Supplementary Note: Sequential mutations in a nanobody against an actinomycete 7-cyano-7-deazaguanine reductase

The target was the NADPH-dependent 7-cyano-7-deazaguanine reductase from an Actinomycetes bacterium, of which the sequence shown may be a single domain.

Target sequence: MLETLENRFQGRDYLVELGAPEFTSICPLTDAPDFGELTIRYVPGEKLFELKSLRDYLTSFRERKILQEEVVNEVLERLVADGAPRFVEVEGEFAARGGMTTRVVASAGELPDSWISD

Starting nanobody (VHH), numbered sequentially from its first residue: QVQLQESGGGLVQAGGSLRLSCAASGSISSLGNPGWYRQAPGKEREFVAGITSGGRTVYADSVKGRFTISRDNAKNTVYLQMNSLKPEDTAVYYCAVKRPSSGGVIRFSAGDISYWGQGTQVTVSS

Here is the predicted structure of the unmutated complex.
Amino acid sequence: MLETLENRFQGRDYLVELGAPEFTSICPLTDAPDFGELTIRYVPGEKLFELKSLRDYLTSFRERKILQEEVVNEVLERLVADGAPRFVEVEGEFAARGGMTTRVVASAGELPDSWISD
Amino acid sequence: QVQLQESGGGLVQAGGSLRLSCAASGSISSLGNPGWYRQAPGKEREFVAGITSGGRTVYADSVKGRFTISRDNAKNTVYLQMNSLKPEDTAVYYCAVKRPSSGGVIRFSAGDISYWGQGTQVTVSS
Repeated sequence: MLETLENRFQGRDYLVELGAPEFTSICPLTDAPDFGELTIRYVPGEKLFELKSLRDYLTSFRERKILQEEVVNEVLERLVADGAPRFVEVEGEFAARGGMTTRVVASAGELPDSWISD
Repeated sequence: QVQLQESGGGLVQAGGSLRLSCAASGSISSLGNPGWYRQAPGKEREFVAGITSGGRTVYADSVKGRFTISRDNAKNTVYLQMNSLKPEDTAVYYCAVKRPSSGGVIRFSAGDISYWGQGTQVTVSS
């Protein structure tokens, strides 16, 4: 369970962007490490994610056998469950394998008016 | 210094159409995430339409279905096609550019804008 802090600016629309540039997990098909970067963007509701707890959670994937698509979706579901943000997006950019790179993006919730994900 | 030049404003009857243009020049090598805004007399400047560097568009609810934003990167120009105009659309229209970003969530709110054009008057008569 992710630790959270109180959002003292609940009436304000603002974006929090968090980067995890040294993300790694294990490919379940090859048992080789997968490397990538995760980016988390969210519009807080009542809670903010506590950064040490989030870092430890993402680090817990280091020895997990999991697909890149599953990583992004599992992290998204955890953020929704523990932080209840108004909007959250998880983007994974994974290192090339066999000459192909992978970008996975998943999101939940609604952006404020006049905002758009690109 | 960015220079923004709006054109295409004028007087039009309700139900009519206008196309606004905004050319960017100076220190900006690309449009980034440009947008259109408007200010009616006695009101605050409000967002109308935005287009991201990736081509995604967002519109204020009051103009959805009637206005279309587009861009021409080769000409460093953004356009606003305004159809089915109403007297409530009467305002000075401004184009504006947000600084380029690496992607993600783009916020077109007027408070996040660094560079404004001089504006072009649009008047819609009943």

Every structure and every binding outcome described here was computed by a structure prediction model; none was measured.

Round 1 introduced G54→E in CDR2 and F108→R in CDR3 into the starting design. The thing to know about this pair is that it was predicted to weaken the interaction with the target, and by a large margin, so the starting design remained the running best. In that design, the backbone of binder G54 hydrogen-bonded to target D118, while F108 packed on target S114 and I116 and paired with S114 backbone to backbone. The model found no reliable placement for the variant. A likely reason is that charged side chains suited neither position: E54 would sit near an acidic residue, and R108 would replace an aromatic ring at a partly hydrophobic contact.

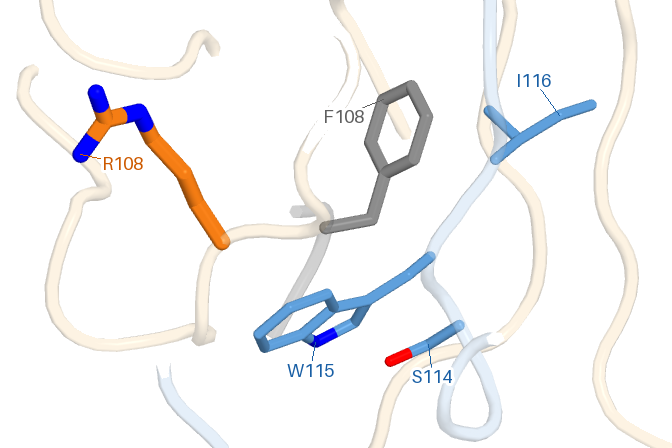
Close-up of F108→R, laid onto the earlier design's pose, with the old side chain in gray, the new one in orange and target residues S114, W115 and I116 in blue. Here and below, any dashes link polar atoms that lie close in one sampled model; only those that persist from model to model count as bonds in the text.

Round 2 combined R56→L in CDR2 with F108→I in CDR3, again on the starting design. In this variant, the interaction with the target was predicted to be greatly weakened, and the running best did not change. Binder R56 had packed on target I116 and used its side chain to hydrogen-bond to the backbone of S117; F108 had made the contacts described above. No dependable pose was returned for the variant. Leucine cannot make a side-chain hydrogen bond, and isoleucine is smaller than phenylalanine and lacks its ring, which may account for the loss, although the two effects cannot be separated.

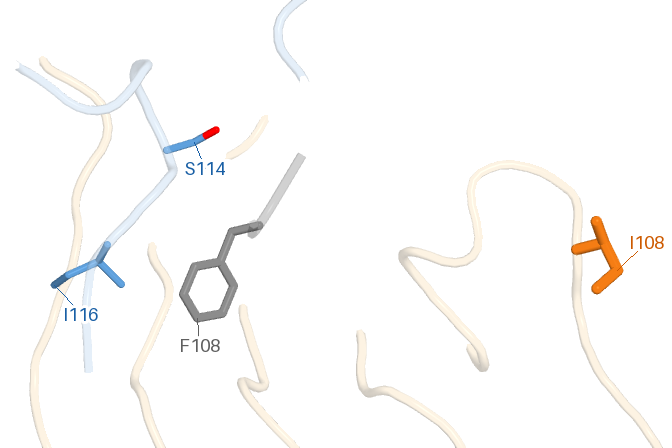
Close-up of F108→I, laid onto the earlier design's pose, with target residues S114 and I116.

Round 3 placed two lysines side by side in CDR3, G103→K and G104→K. Binder with both mutations: predicted to be a weaker hit than the running best, which was retained. G103 had no steady contact with the target, whereas G104 paired with target D118 backbone to backbone. With the lysines in place, the modeled position became uncertain. Two bulky, positively charged side chains in place of two glycines may have disturbed the loop, but the contacts do not show which one mattered.

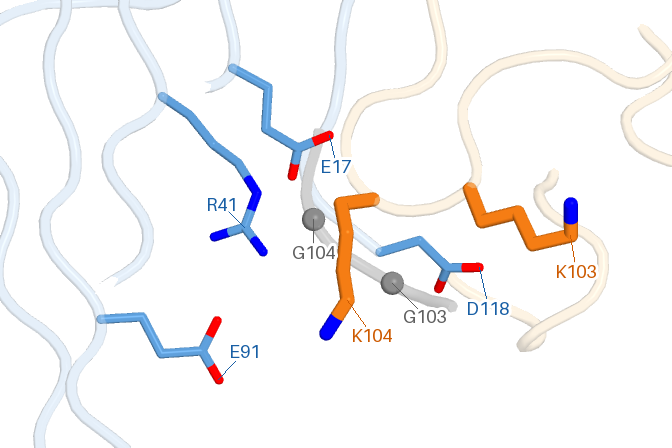
Close-up of G103→K and G104→K, with target residues E17, R41, E91 and D118.

Round 4 tested F108→Y and S109→K, neighbors in CDR3. The modeled complex suggested that the pair, versus the running best, loosened binding to the target, and it was not carried forward. Here the pose was clear. Y108 kept its backbone pairing with target S114 and still packed on that residue, but its packing on I116 disappeared. S109 had hydrogen-bonded to S114; K109 made only slight contact with S114 and W115. The lost hydrophobic contact and the lost hydrogen bond both fit the result, and neither can be singled out.

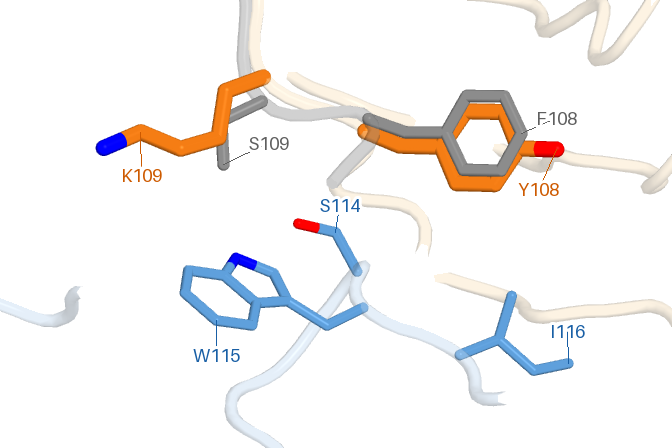
Close-up of F108→Y and S109→K, with target residues S114, W115 and I116.

Round 5 joined R56→I in CDR2 to R107→N in CDR3. The thing to know about this combination is that it was predicted to weaken the interaction with the target severely; the starting design stayed in place. R56 had supplied its packing on I116 and its hydrogen bond to the S117 backbone, and binder R107 had packed on target W115. The model did not settle on a position for the variant. Isoleucine cannot form the side-chain hydrogen bond, and asparagine offers less surface to a tryptophan, so either change could have contributed.

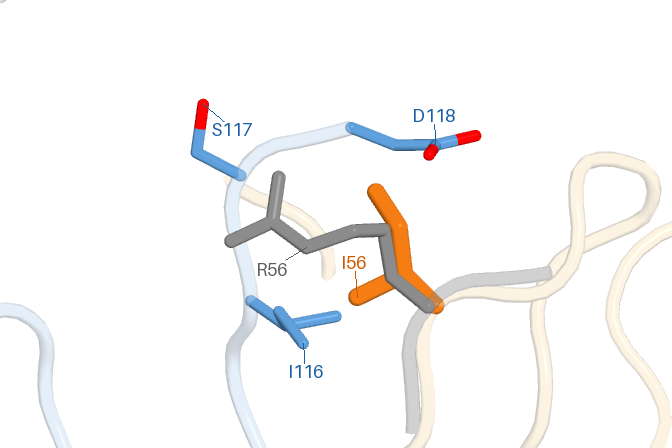
Close-up of R56→I, laid onto the earlier design's pose, with target residues I116, S117 and D118.

Round 6 changed two adjacent CDR3 residues, G104→R and V105→I. In this variant, the interaction with the target was predicted to be strengthened, and it became the new running best. R104 kept the backbone pairing with target D118 and added a salt bridge with E89, a hydrogen bond to S117 and packing on R41, despite lying close to the like charges of R41 and R103. V105 had packed on target L15, L111 and W115; I105 kept these contacts and also reached F87 and S117. The longer side chains probably account for the added contacts, though the share owed to each mutation is unknown.

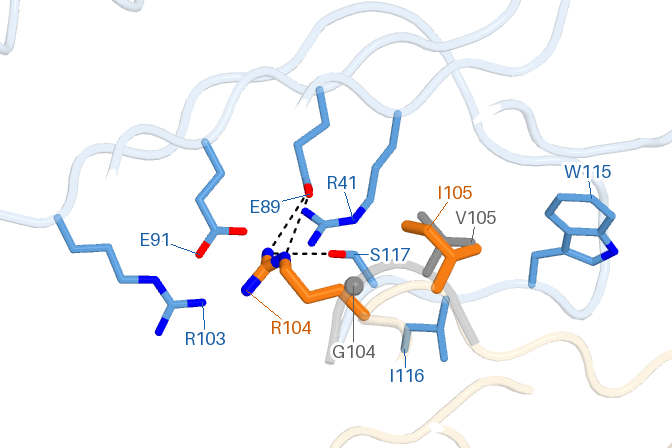
Close-up of G104→R and V105→I, with target residues R41, E89, E91, R103, W115, I116 and S117.

Round 7 applied G54→F in CDR2 and R104→L in CDR3 to this new running best. Binder with the two mutations: a much weaker predicted hit than the running best, which was kept. G54 had contributed its backbone hydrogen bond to target D118, and R104 its salt bridge with E89 and its hydrogen bond to S117. The variant gave no trustworthy pose. Leucine can form neither of the polar side-chain contacts made by R104, while phenylalanine puts a large ring where there had been no side chain.

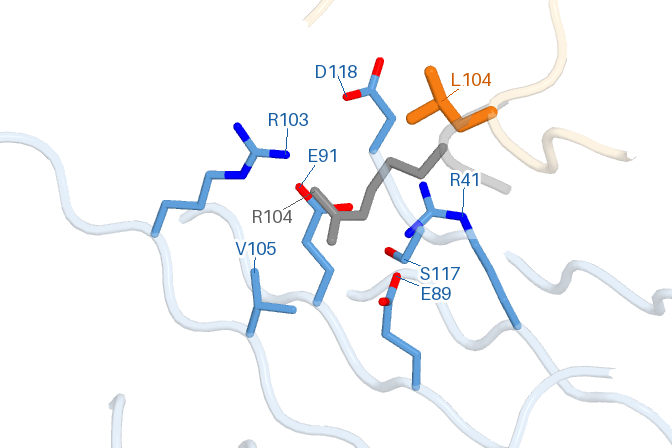
Close-up of R104→L, laid onto the earlier design's pose, with target residues R41, E89, E91, R103, V105, S117 and D118.

Round 8 paired G54→Y in CDR2 with R107→F in CDR3. The modeled complex suggested that these mutations, versus the running best, loosened binding to the target by a large margin, so they were dropped. The contacts at stake were the hydrogen bond from the G54 backbone to D118 and the packing of R107 on W115. The interface could not be placed with confidence. An aromatic residue at 107 might have been expected to suit a tryptophan, so the bulk added at 54 is a plausible cause, but the pairing leaves this open.

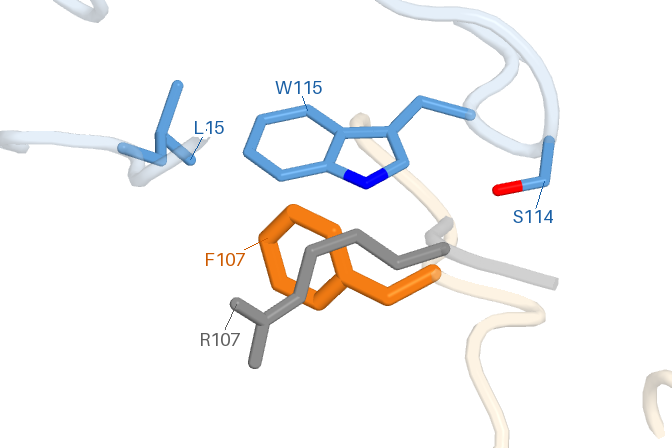
Close-up of R107→F, with target residues L15, S114 and W115.

Round 9 brought together T52→K in CDR2 and S109→Y in CDR3. The thing to know about this pair is that it was predicted to weaken the interaction with the target strongly, leaving the running best as it was. Binder T52 had hydrogen-bonded to and packed on target D118, and S109 had hydrogen-bonded to S114. No firm pose emerged. Lysine's charge would seem compatible with an aspartate, so charge alone does not explain the outcome; the greater size of both new side chains may have been the difficulty.

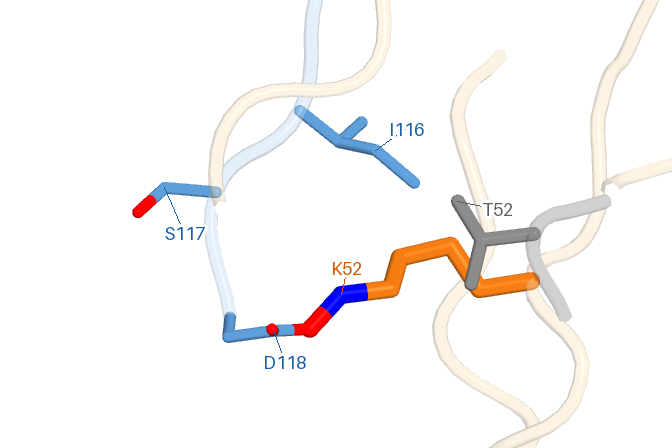
Close-up of T52→K, with target residues I116, S117 and D118.

Round 10 tried R56→Y in CDR2 with I106→K in CDR3. In this variant, the interaction with the target was predicted to be markedly weakened, and it was set aside. In the running best, R56 packed on target I116 and D118 and hydrogen-bonded to the S117 backbone, while I106 paired with I116 backbone to backbone. The prediction offered no secure placement. Tyrosine lacks arginine's positive charge, and lysine introduces a charge beside a hydrophobic residue; either could have been unfavorable.

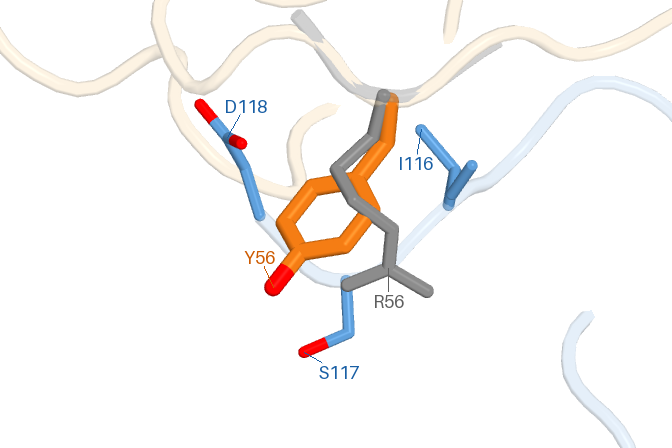
Close-up of R56→Y, laid onto the earlier design's pose, with target residues I116, S117 and D118.

Round 11 combined R104→H and S109→L, both in CDR3. Binder with these mutations: a weaker predicted hit than the running best, which was retained. H104 still packed on target R41 and kept the backbone pairing with D118, but a hydrogen bond to E89 replaced the salt bridge, and the hydrogen bond to S117 was gone. L109 only grazed S114 and W115, without the hydrogen bond that S109 had made to S114. Fewer polar contacts at both positions would fit the decline.

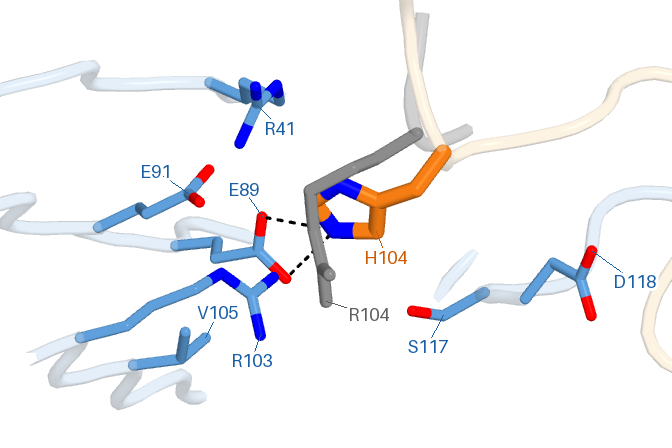
Close-up of R104→H, with target residues R41, E89, E91, R103, V105, S117 and D118.

Round 12 placed R104→H alongside F108→V in CDR3. The modeled complex suggested that this pair, versus the running best, greatly loosened binding to the target, and the running best stood. This time H104 had no well-defined pose, and neither did V108, which took the place of the ring that had packed on S114 and I116. Since H104 had held a clear position beside a different partner, the smaller, nonaromatic valine is a reasonable suspect, though not an isolated one.

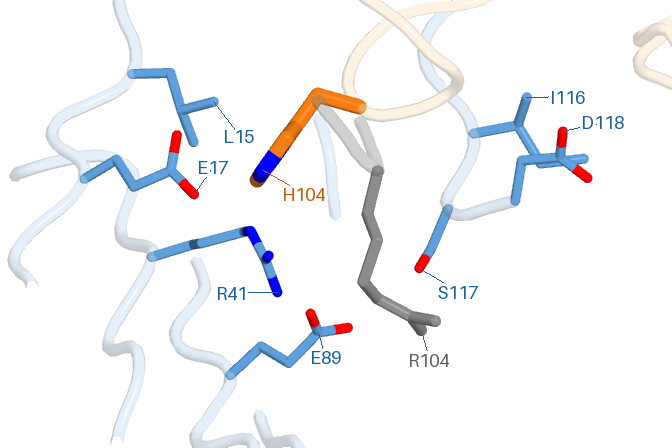
Close-up of R104→H, laid onto the earlier design's pose, with target residues L15, E17, R41, E89, I116, S117 and D118.

Round 13 made two modest substitutions, T52→N in CDR2 and R107→K in CDR3. The thing to know about them is that together they were predicted to weaken the interaction with the target by a large margin, and they were not kept. The pose was nevertheless clear. N52 still hydrogen-bonded to D118 but packed on I116 instead of D118, and K107 still packed on W115. Elsewhere, R104 gained a salt bridge with target E91 and I106 packed on I116, while G54 lost its hydrogen bond to D118 and R56 its packing on I116. Those CDR2 losses may have contributed, but they do not clearly explain so large a drop.

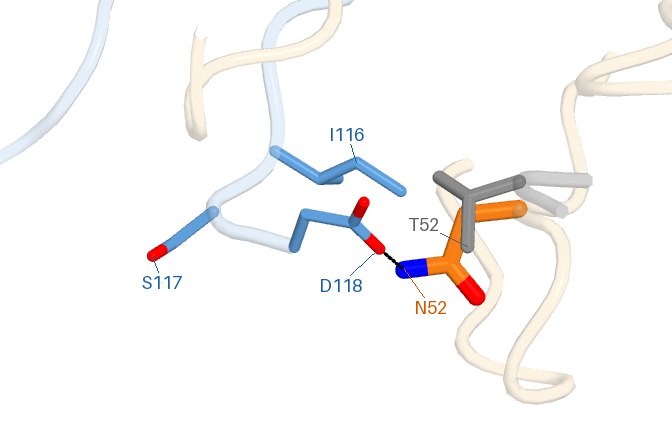
Close-up of T52→N, with target residues I116, S117 and D118.

Round 14 introduced S53→R in CDR2 and R107→E in CDR3. In this variant, the interaction with the target was predicted to be strengthened, and it became the running best. R53, like S53 before it, made only marginal contact with D118, and E107 packed on W115 as R107 had. The larger changes lay elsewhere: binder S102 gained hydrogen bonds to target E17 and R41, and R104 packed on D118 but gave up its salt bridge with E89, while I105 lost its packing on W115. With gains and losses mixed, the contacts do not show which mutation helped.

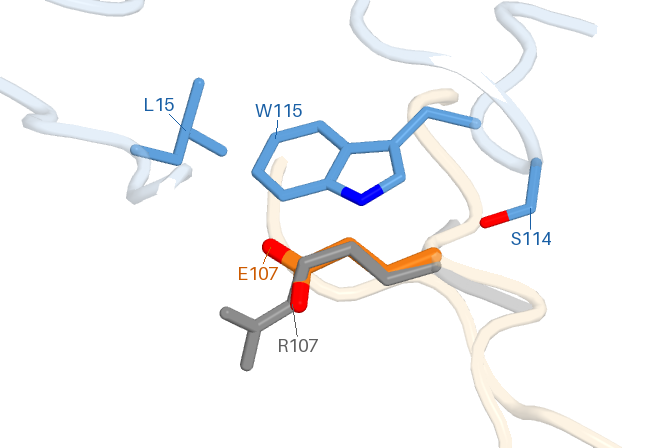
Close-up of R107→E, with target residues L15, S114 and W115.

Round 15 changed R53→G in CDR2 and R104→Y in CDR3. Binder with this pair: a far weaker predicted hit than the running best, which was kept. G53 had no steady contact. Y104 packed on target R41, E89, S117 and D118, hydrogen-bonded to E89 and preserved the backbone pairing with D118; I105 also regained W115, and I106 packed on D118. Against this, G54 lost its hydrogen bond to D118, R56 its packing on I116, and S102 its hydrogen bond to E17. The new contacts evidently did not compensate in the prediction, for reasons the contacts leave unclear.

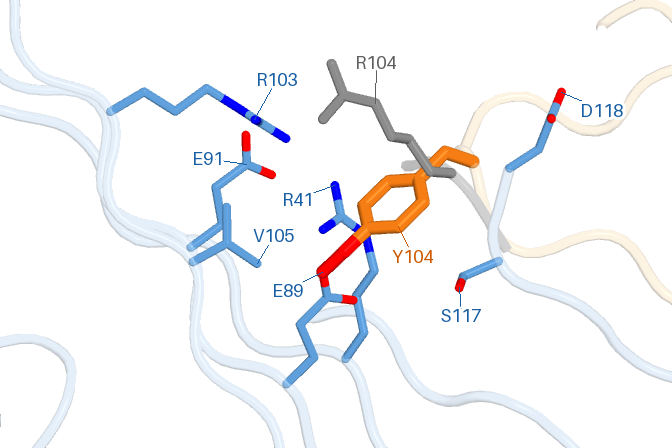
Close-up of R104→Y, with target residues R41, E89, E91, R103, V105, S117 and D118.

Round 16 paired R56→I in CDR2 with E107→L in CDR3. The modeled complex suggested that these mutations, versus the running best, loosened binding to the target severely, and neither was carried forward. R56 had again been packing on I116 and hydrogen-bonding to the S117 backbone, and E107 had been packing on W115. No convincing pose was obtained. The loss of the polar arginine side chain is a likely contributor, but leucine at 107 was changed in the same step.

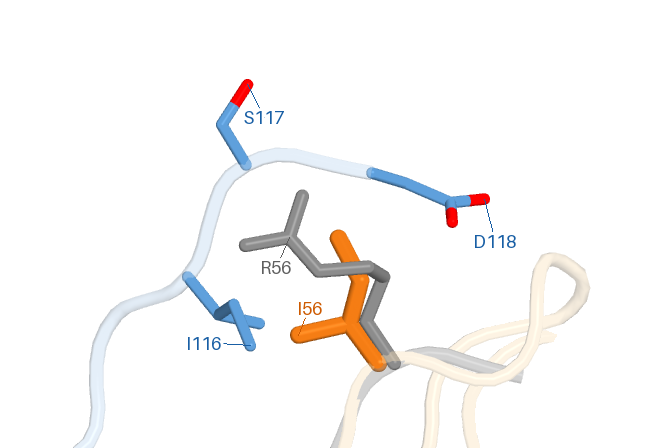
Close-up of R56→I, laid onto the earlier design's pose, with target residues I116, S117 and D118.

Round 17 tested two nearby CDR2 mutations, R56→Q and T57→H. The thing to know about this pair is that it was predicted to weaken the interaction with the target greatly, so the running best was unchanged. Glutamine can still hydrogen-bond, but it is shorter than arginine and uncharged. T57 had touched I116 only lightly, and histidine is bulkier. The model gave no clear placement, so the fate of the R56 contacts could not be read directly.

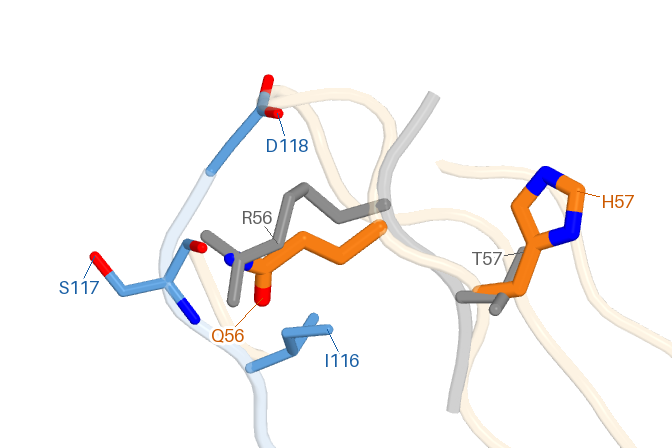
Close-up of R56→Q and T57→H, laid onto the earlier design's pose, with target residues I116, S117 and D118.

The overall best was therefore the round 14 design, which carries S53→R, G104→R, V105→I and R107→E and was predicted to bind far better than the starting nanobody.

Final design: QVQLQESGGGLVQAGGSLRLSCAASGSISSLGNPGWYRQAPGKEREFVAGITRGGRTVYADSVKGRFTISRDNAKNTVYLQMNSLKPEDTAVYYCAVKRPSSGRIIEFSAGDISYWGQGTQVTVSS

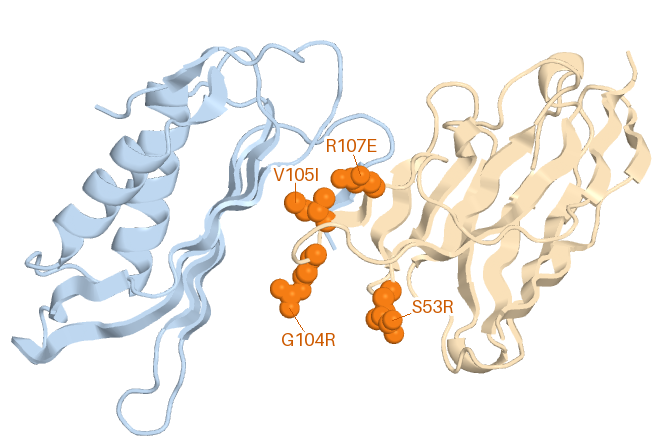
The whole final complex, with the target in pale blue, the binder in pale orange, and the side chains that differ from the start as orange spheres.

Taken together, the predictions favor a binder that lines CDR2 and CDR3 along target residues 114 to 118. In CDR2, they favor arginine at 56, able to pack on I116 and hydrogen-bond to the S117 backbone: leucine, isoleucine, tyrosine and glutamine all coincided with large losses, though always beside another mutation. They favor glycine at 54, where glutamate, phenylalanine and tyrosine fared badly in pairs, and the small, polar threonine at 52, in contact with D118.

In CDR3, the predictions favor phenylalanine at 108, packed on S114 and I116; arginine, isoleucine, valine and even tyrosine accompanied weaker results. A small, polar serine at 109 was preferred over lysine, tyrosine or leucine, again only in combinations. At 104, arginine appeared in both improved designs, while leucine, histidine and tyrosine did not hold up; lysine also failed, but next to a second lysine, so positive charge alone is no guarantee. Isoleucine at 105 suits the hydrophobic patch of L15, F87 and L111. Position 107 needs a side chain that can lie against W115, and glutamate served in the best design, although its own effect was never isolated.

What the predictions advise against is bulk at 54, loss of the arginine at 56, and loss of the phenylalanine ring at 108. They also caution against judging a variant by its number of contacts, since tyrosine at 104 gained several in a design that was predicted to bind far less well.